# Fitting a nanobody to a helical face of a J domain protein

How does a binder grip a surface where greasy and charged side chains sit side by side? This site, on a J domain-containing protein from rosids, mixes aromatic and aliphatic groups with lysine, arginine and acidic residues. Covering nonpolar surface is favorable, but stripping water from a charge is costly unless a partner replaces it.

The target sequence is: MQGDEARLLLGFPPDSRPTPSQIKAAYRKKVWESHPDLFPVHQKPSAESKFKLIAEAYACLQSGNSPTFICF

The starting binder, a nanobody, is: QVQLVESGGGLVRPGGSLRLSCAASGSLSEDSYMGWYRQAPGKQRELVARILDEDLINYADSVKGRFTISRDNAKNAVYLQMNSLKPEDTAVYYCNAGELFDYSISYWGQGTQVTVSS

Numbering runs sequentially along each chain, without an antibody numbering scheme. All structures and shifts in binding here are computed, and none has been confirmed by measurement. Each trial alters the best design so far, called the parent sequence.

## CDR2 and its neighboring loops

Trial 1 makes two changes, L52I and F101I. The binder's Leu52 rests on the target's Arg28 and Trp32, while Phe101, in CDR3, lies against the target's Lys24, Tyr27, Arg28 and Val31. In this variant, predicted recognition of the target is poorer than in the parent sequence. Ile52 keeps only Trp32, Ile101 keeps only Tyr27, and the binder's Asp31 loses its salt bridge to Lys24. Beta-branched side chains may cover this helix less well, though neither change is tested alone.

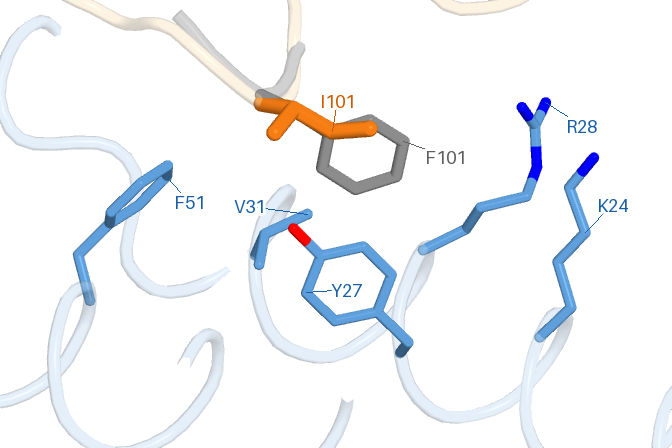
F101I beside the target's Lys24, Tyr27, Arg28 and Val31, with the old side chain gray, the new one orange and target residues blue. The close-ups each come from a single predicted structure, whose polar contacts are dashed; the description keeps to bonds found in a majority of the models.

Trial 2 is I51Y, at a CDR2 residue that only grazes the target's Trp32. Following I51Y, the binder is expected to bind about as tightly as the parent sequence. Tyr51 is just as peripheral. Elsewhere, the binder's Tyr33 and Tyr37 gain hydrogen bonds to the target's His35 and Asp37, respectively, and its Arg50 leaves the target's Leu38, with no evident net effect.

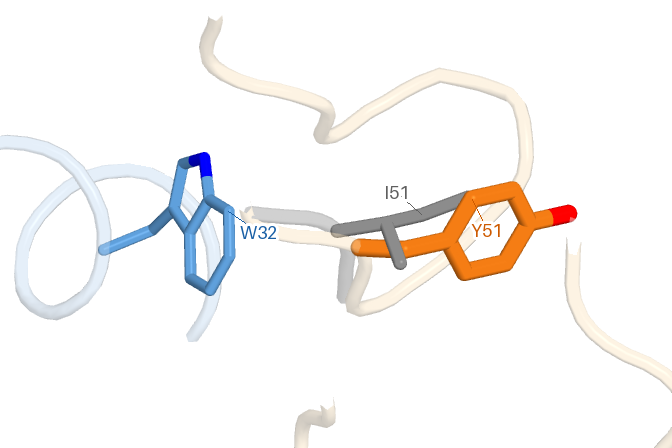
I51Y near the target's Trp32.

Trial 3, E30D, shortens a CDR1 acid that has only slight contact with the target's Arg28. Note on E30D: predicted binding stays about level. Asp30 keeps the charge and the marginal contact, so length probably matters little here.

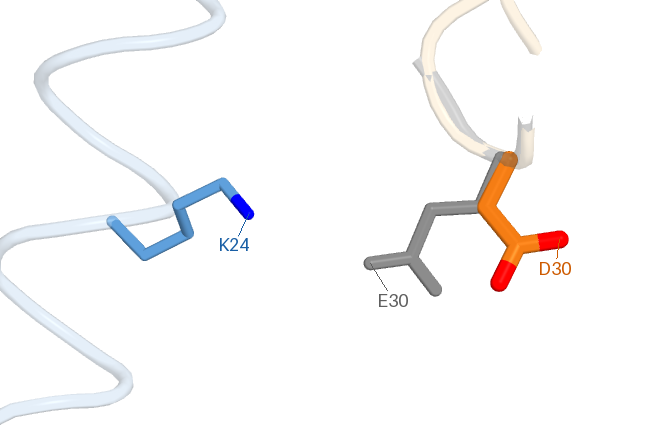
E30D shown with the target's Lys24.

Trial 4, I51V, trims the binder's isoleucine at the fringe of the target's Trp32. In the I51V variant, modelled recognition roughly equals that of the parent sequence. Val51 also just brushes the ring. With both larger and smaller residues tolerated, this side chain seems to contribute little.

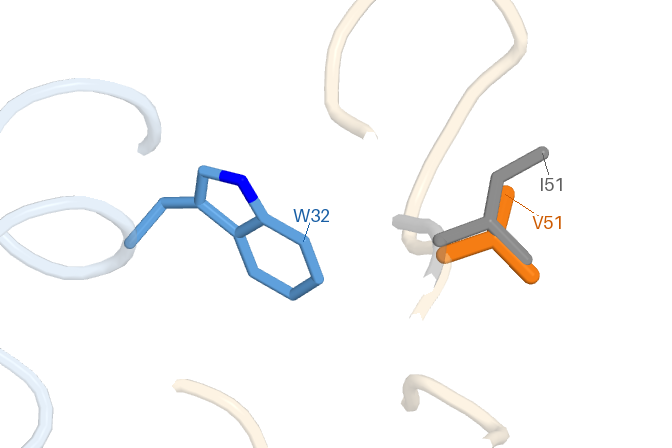
I51V near the target's Trp32.

## CDR3 against the target's helices

Trial 5 is Y103W. The binder's Tyr103 sits against the target's His35, Pro36, Glu48 and Phe51. Following Y103W, the binder is predicted to hold the target about as tightly as before. Trp103 trades Glu48 for Ser34 and keeps the rest, while the binder's Tyr37 bonds to the target's Asp37 and its Arg50 meets His35. One large aromatic ring can apparently replace another here.

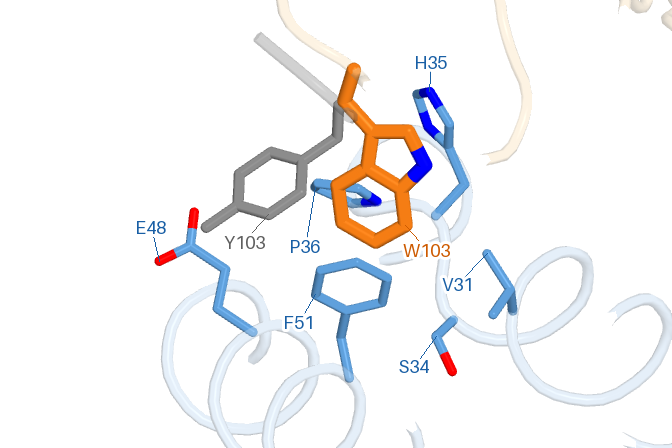
Y103W among the target's Ser34, His35, Pro36, Glu48 and Phe51.

Trial 6 combines I51L and L100G. The binder's Ile51 skims the target's Trp32, whereas Leu100 nestles among the target's Arg28, Val31 and Trp32. Note on this pair: predicted binding drops sharply. No reliable bound arrangement emerges. Since position 51 has tolerated other residues, the likelier cause is glycine, which removes a nonpolar anchor and loosens the loop, but the pair does not isolate it.

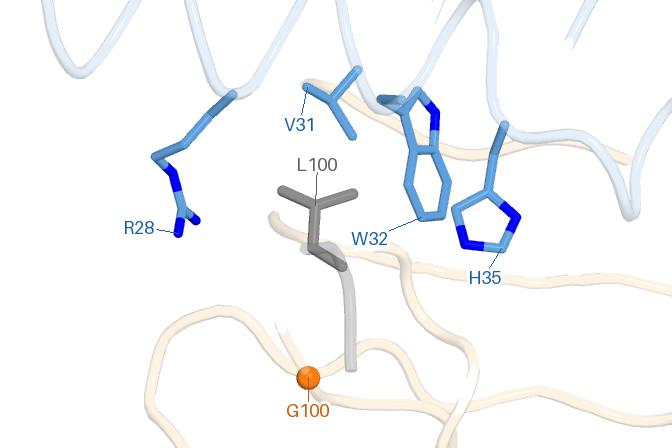
L100G laid onto the earlier design's pose, with the target's Arg28, Val31 and Trp32.

Trial 7, F101S, replaces the binder's ring lying along the target's Lys24, Tyr27, Arg28 and Val31. In the F101S variant, computed recognition is about equal to that of the parent sequence. Ser101 hardly reaches the target's Tyr27 and Phe51, and the binder's Glu30 takes over the Lys24 salt bridge from Asp31. The contacts do not explain why losing so much packing costs so little.

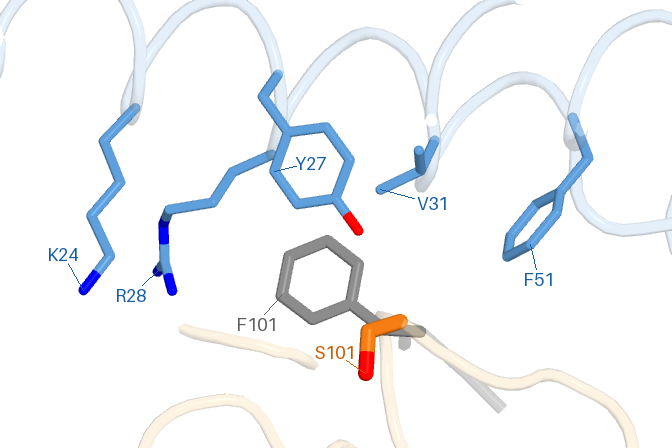
F101S beside the target's Lys24, Tyr27, Arg28, Val31 and Phe51.

Trial 8, L100F, enlarges the binder residue held between the target's Arg28, Val31 and Trp32. Following L100F, the binder is expected to bind far less tightly, and its placement becomes uncertain. Phenylalanine is hydrophobic like leucine, so shape is the probable obstacle: a broad, rigid ring may not fit this hollow.

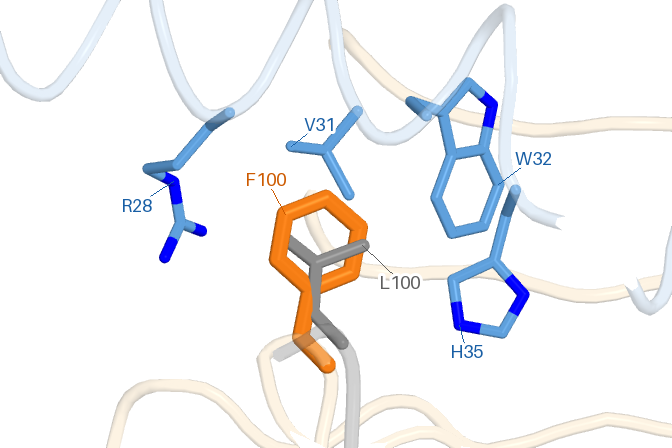
L100F with the target's Arg28, Val31, Trp32 and His35.

## Around the target's Trp32

Trial 9 is Y33F, in CDR1. The binder's Tyr33 leans on the target's Trp32 and His35 and hydrogen-bonds to its Asp37. Note on Y33F: predicted binding goes up. Phe33 keeps both ring contacts without the hydrogen bond. The binder's Glu99 gains a backbone hydrogen bond with His35, while its Tyr103 slips off that residue. Perhaps the hydroxyl's bond did not repay the cost of shedding water. Y33F joins the parent sequence.

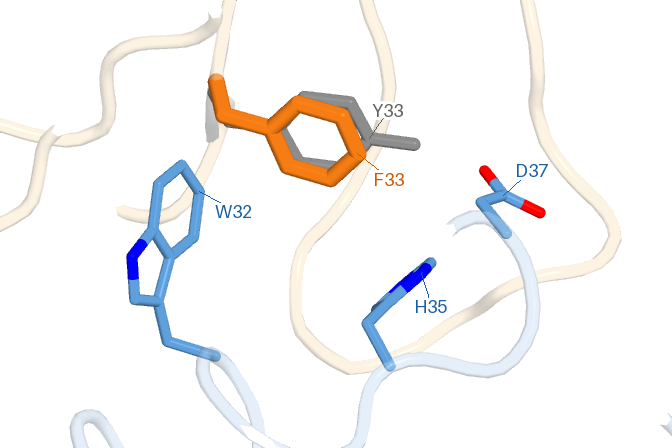
Y33F beside the target's Trp32, His35 and Asp37.

Trial 10 pairs R50S with N58D in CDR2. The binder's Arg50 contacts the target's Trp32 and Leu38 and hydrogen-bonds to the Trp32 backbone; Asn58 also touches and hydrogen-bonds to Trp32. In this variant, predicted recognition is improved over the parent sequence. Ser50 still touches Trp32, while Asp58 makes only glancing contacts. The binder's Phe33 now meets the target's Asp37, framework Tyr37 bonds to that residue's backbone, and framework Leu47 meets Leu38. Removing a bulky cation may let the surfaces settle together, although credit cannot be divided. Both changes are carried forward.

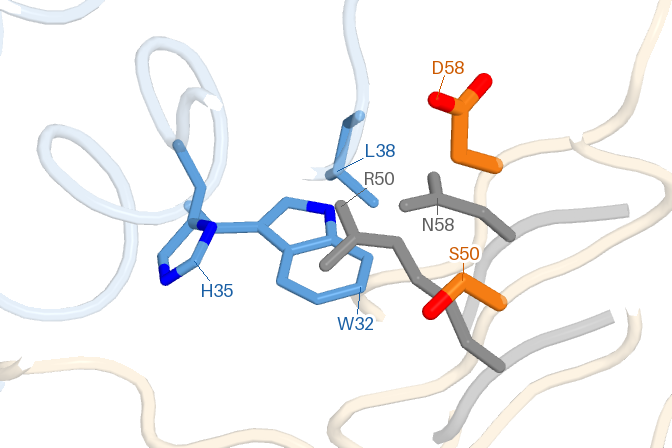
R50S and N58D near the target's Trp32, His35 and Leu38.

Trial 11 makes S50F and F101A. The binder's Ser50 touches the target's Trp32, and Phe101 now rests on the target's Tyr27 and Val31. Following these changes, the binder is predicted to bind much less tightly. Phe50 reaches Trp32 and Leu38, Ala101 scarcely meets the target, and the binder's Leu100 gains a backbone hydrogen bond with His35. Serine was tolerated at 101 in an earlier parent sequence, so bulk at 50 is a suspect, though an unproven one.

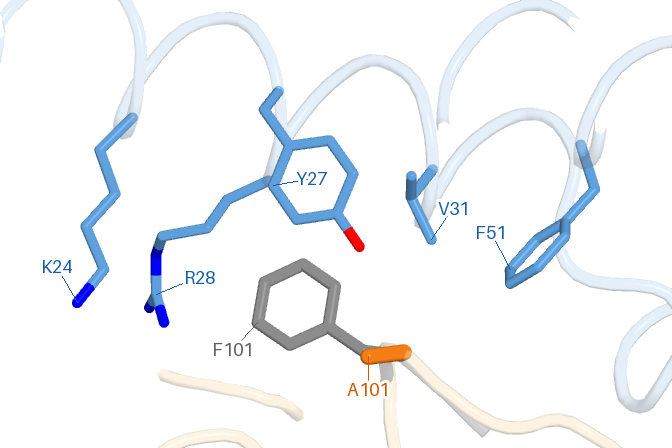
F101A beside the target's Tyr27, Val31 and Phe51.

Trial 12 combines I57L with L100F. The binder's Ile57, in CDR2, lies at the edge of the target's Trp32, and Leu100 still sits among Arg28, Val31 and Trp32. Note on this pair: computed binding falls steeply, with no dependable model of the complex. L100F alone did the same in trial 8, so it probably suffices here, leaving the effect of I57L unknown.

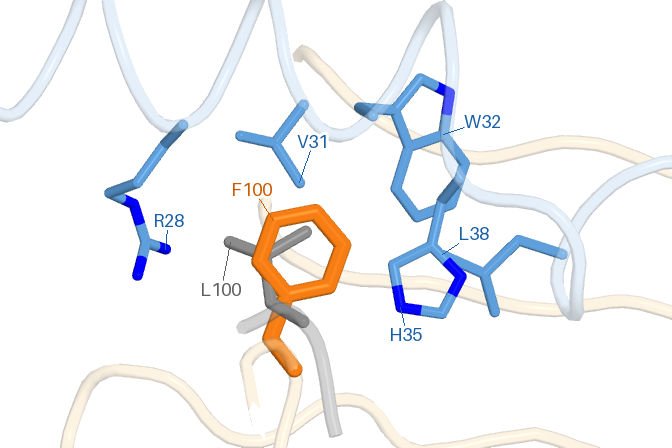
L100F with the target's Arg28, Val31, Trp32 and Leu38.

## CDR3 and the charged rim

Trial 13 introduces L100D and Y103R. The binder's Leu100 contacts the target's Arg28, Val31 and Trp32; Tyr103 contacts its Pro36, Glu48 and Phe51. In this variant, predicted recognition is far poorer than in the parent sequence, and no trustworthy pose is found. The new charges look complementary to Arg28 and Glu48, but both would sit against nonpolar surface, where dehydration is expensive. Either change could be responsible.

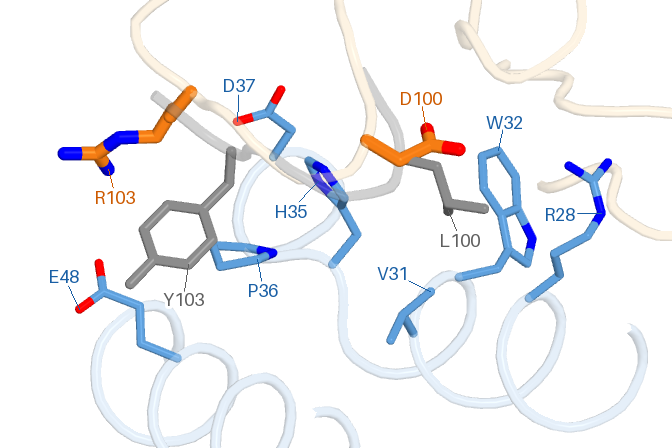
L100D and Y103R laid onto the earlier design's pose, with the target's Arg28, Val31, Trp32, Pro36 and Glu48.

Trial 14, F101Y, adds a hydroxyl to the binder's ring on the target's Tyr27 and Val31. Following F101Y, the binder is expected to bind more tightly. Tyr101 keeps the same partners, while the binder's Leu52 regains the target's Arg28 and Tyr103 hydrogen-bonds to the target's Glu48. The new hydroxyl has no evident partner, so the benefit may come indirectly, through better seating of the loops. F101Y enters the parent sequence.

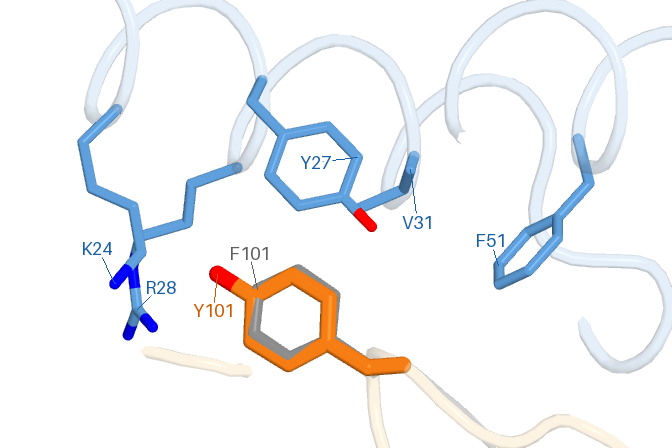
F101Y beside the target's Tyr27, Arg28 and Val31.

Trial 15 is Y103H. The binder's Tyr103 lies on the target's Pro36, Glu48 and Phe51, with its hydrogen bond to Glu48. Note on Y103H: predicted binding goes down markedly. His103 keeps that bond and touches His35, Pro36 and Phe51, so the contacts alone hardly account for the drop. A smaller, more polar ring may cover this patch less well than tyrosine or tryptophan.

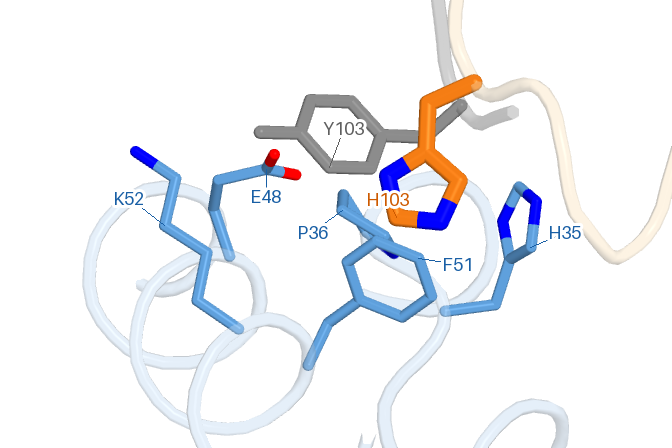
Y103H among the target's His35, Pro36, Glu48 and Phe51.

Trial 16, D53G, removes a CDR2 acid that forms a salt bridge with the target's Arg28. In the D53G variant, modelled recognition is poorer than in the parent sequence. Gly53 is almost out of contact, and the binder's Asp55 pairs with Arg28 instead. That substitute may be less well placed, or glycine may make the loop too flexible.

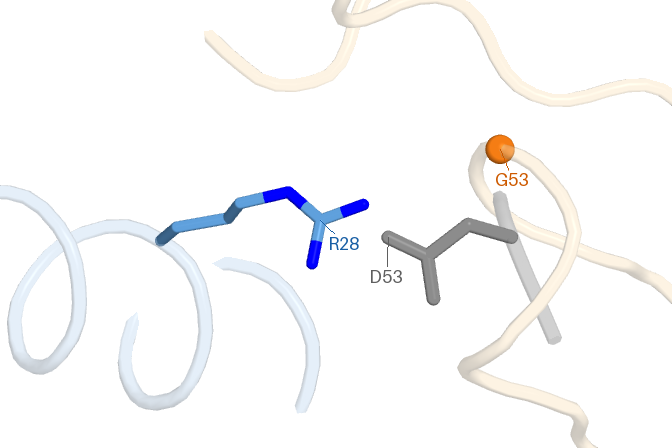
D53G near the target's Arg28.

Trial 17 combines S50D and Y103W. The binder's Ser50 now only brushes the target's Trp32 and Leu38, while Tyr103 covers Pro36 and Phe51 and bonds to Glu48. Following these changes, the binder is predicted to bind far less tightly, with no credible docked arrangement. Tryptophan was tolerated in trial 5, which casts suspicion on a carboxylate beside nonpolar residues. However, the parent sequence has since changed, and Trp103 may now forfeit the Glu48 bond.

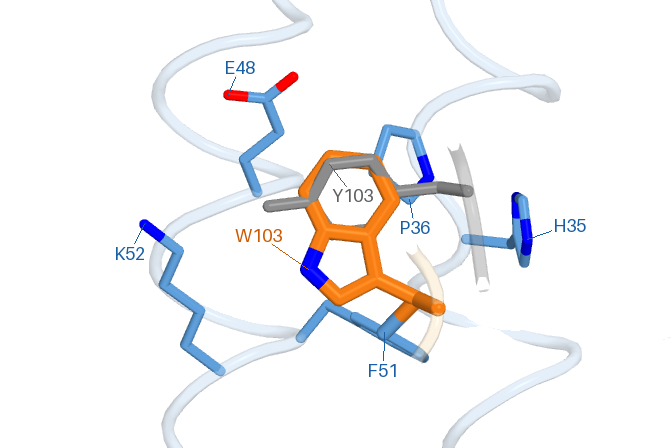
Y103W with the target's His35, Pro36, Glu48 and Phe51.

## What this target wants from a binder

The best design comes from trial 14 and carries Y33F, R50S, N58D and F101Y. Its interface is modelled with confidence, and its predicted binding is far better than that of the starting nanobody.

Its sequence is: QVQLVESGGGLVRPGGSLRLSCAASGSLSEDSFMGWYRQAPGKQRELVASILDEDLIDYADSVKGRFTISRDNAKNAVYLQMNSLKPEDTAVYYCNAGELYDYSISYWGQGTQVTVSS

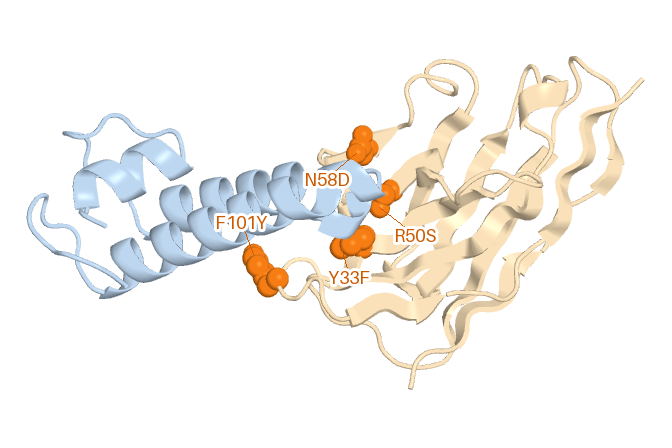
The whole final complex, with the target pale blue, the binder pale orange and side chains that differ from the start as orange spheres.

The predictions favor a nonpolar core around the target's Trp32, built from the binder's Phe33, Leu52, Leu56 and Leu100. Position 100 appears the most demanding: every variant that replaces its leucine fares far worse, including phenylalanine alone. Position 33 prefers phenylalanine to tyrosine. Serine at 50, together with aspartate at 58, accompanies new framework contacts with the target's Asp37 and Leu38.

Beside this core, the predictions favor a large aromatic at binder position 103, with tyrosine covering the target's Pro36 and Phe51 and bonding to Glu48. Tyrosine does best at 101, against the target's Tyr27 and Val31, although that position is more forgiving. At the rim, the binder's Asp31 and Asp53 pair with the target's Arg28, while binder positions 30 and 51 tolerate the single changes tried.

The predictions argue against replacing Leu100, putting histidine at 103 or putting glycine at 53. More tentatively, because the evidence comes from paired changes, they discourage bulk or negative charge at 50 and charges placed against the target's nonpolar patches.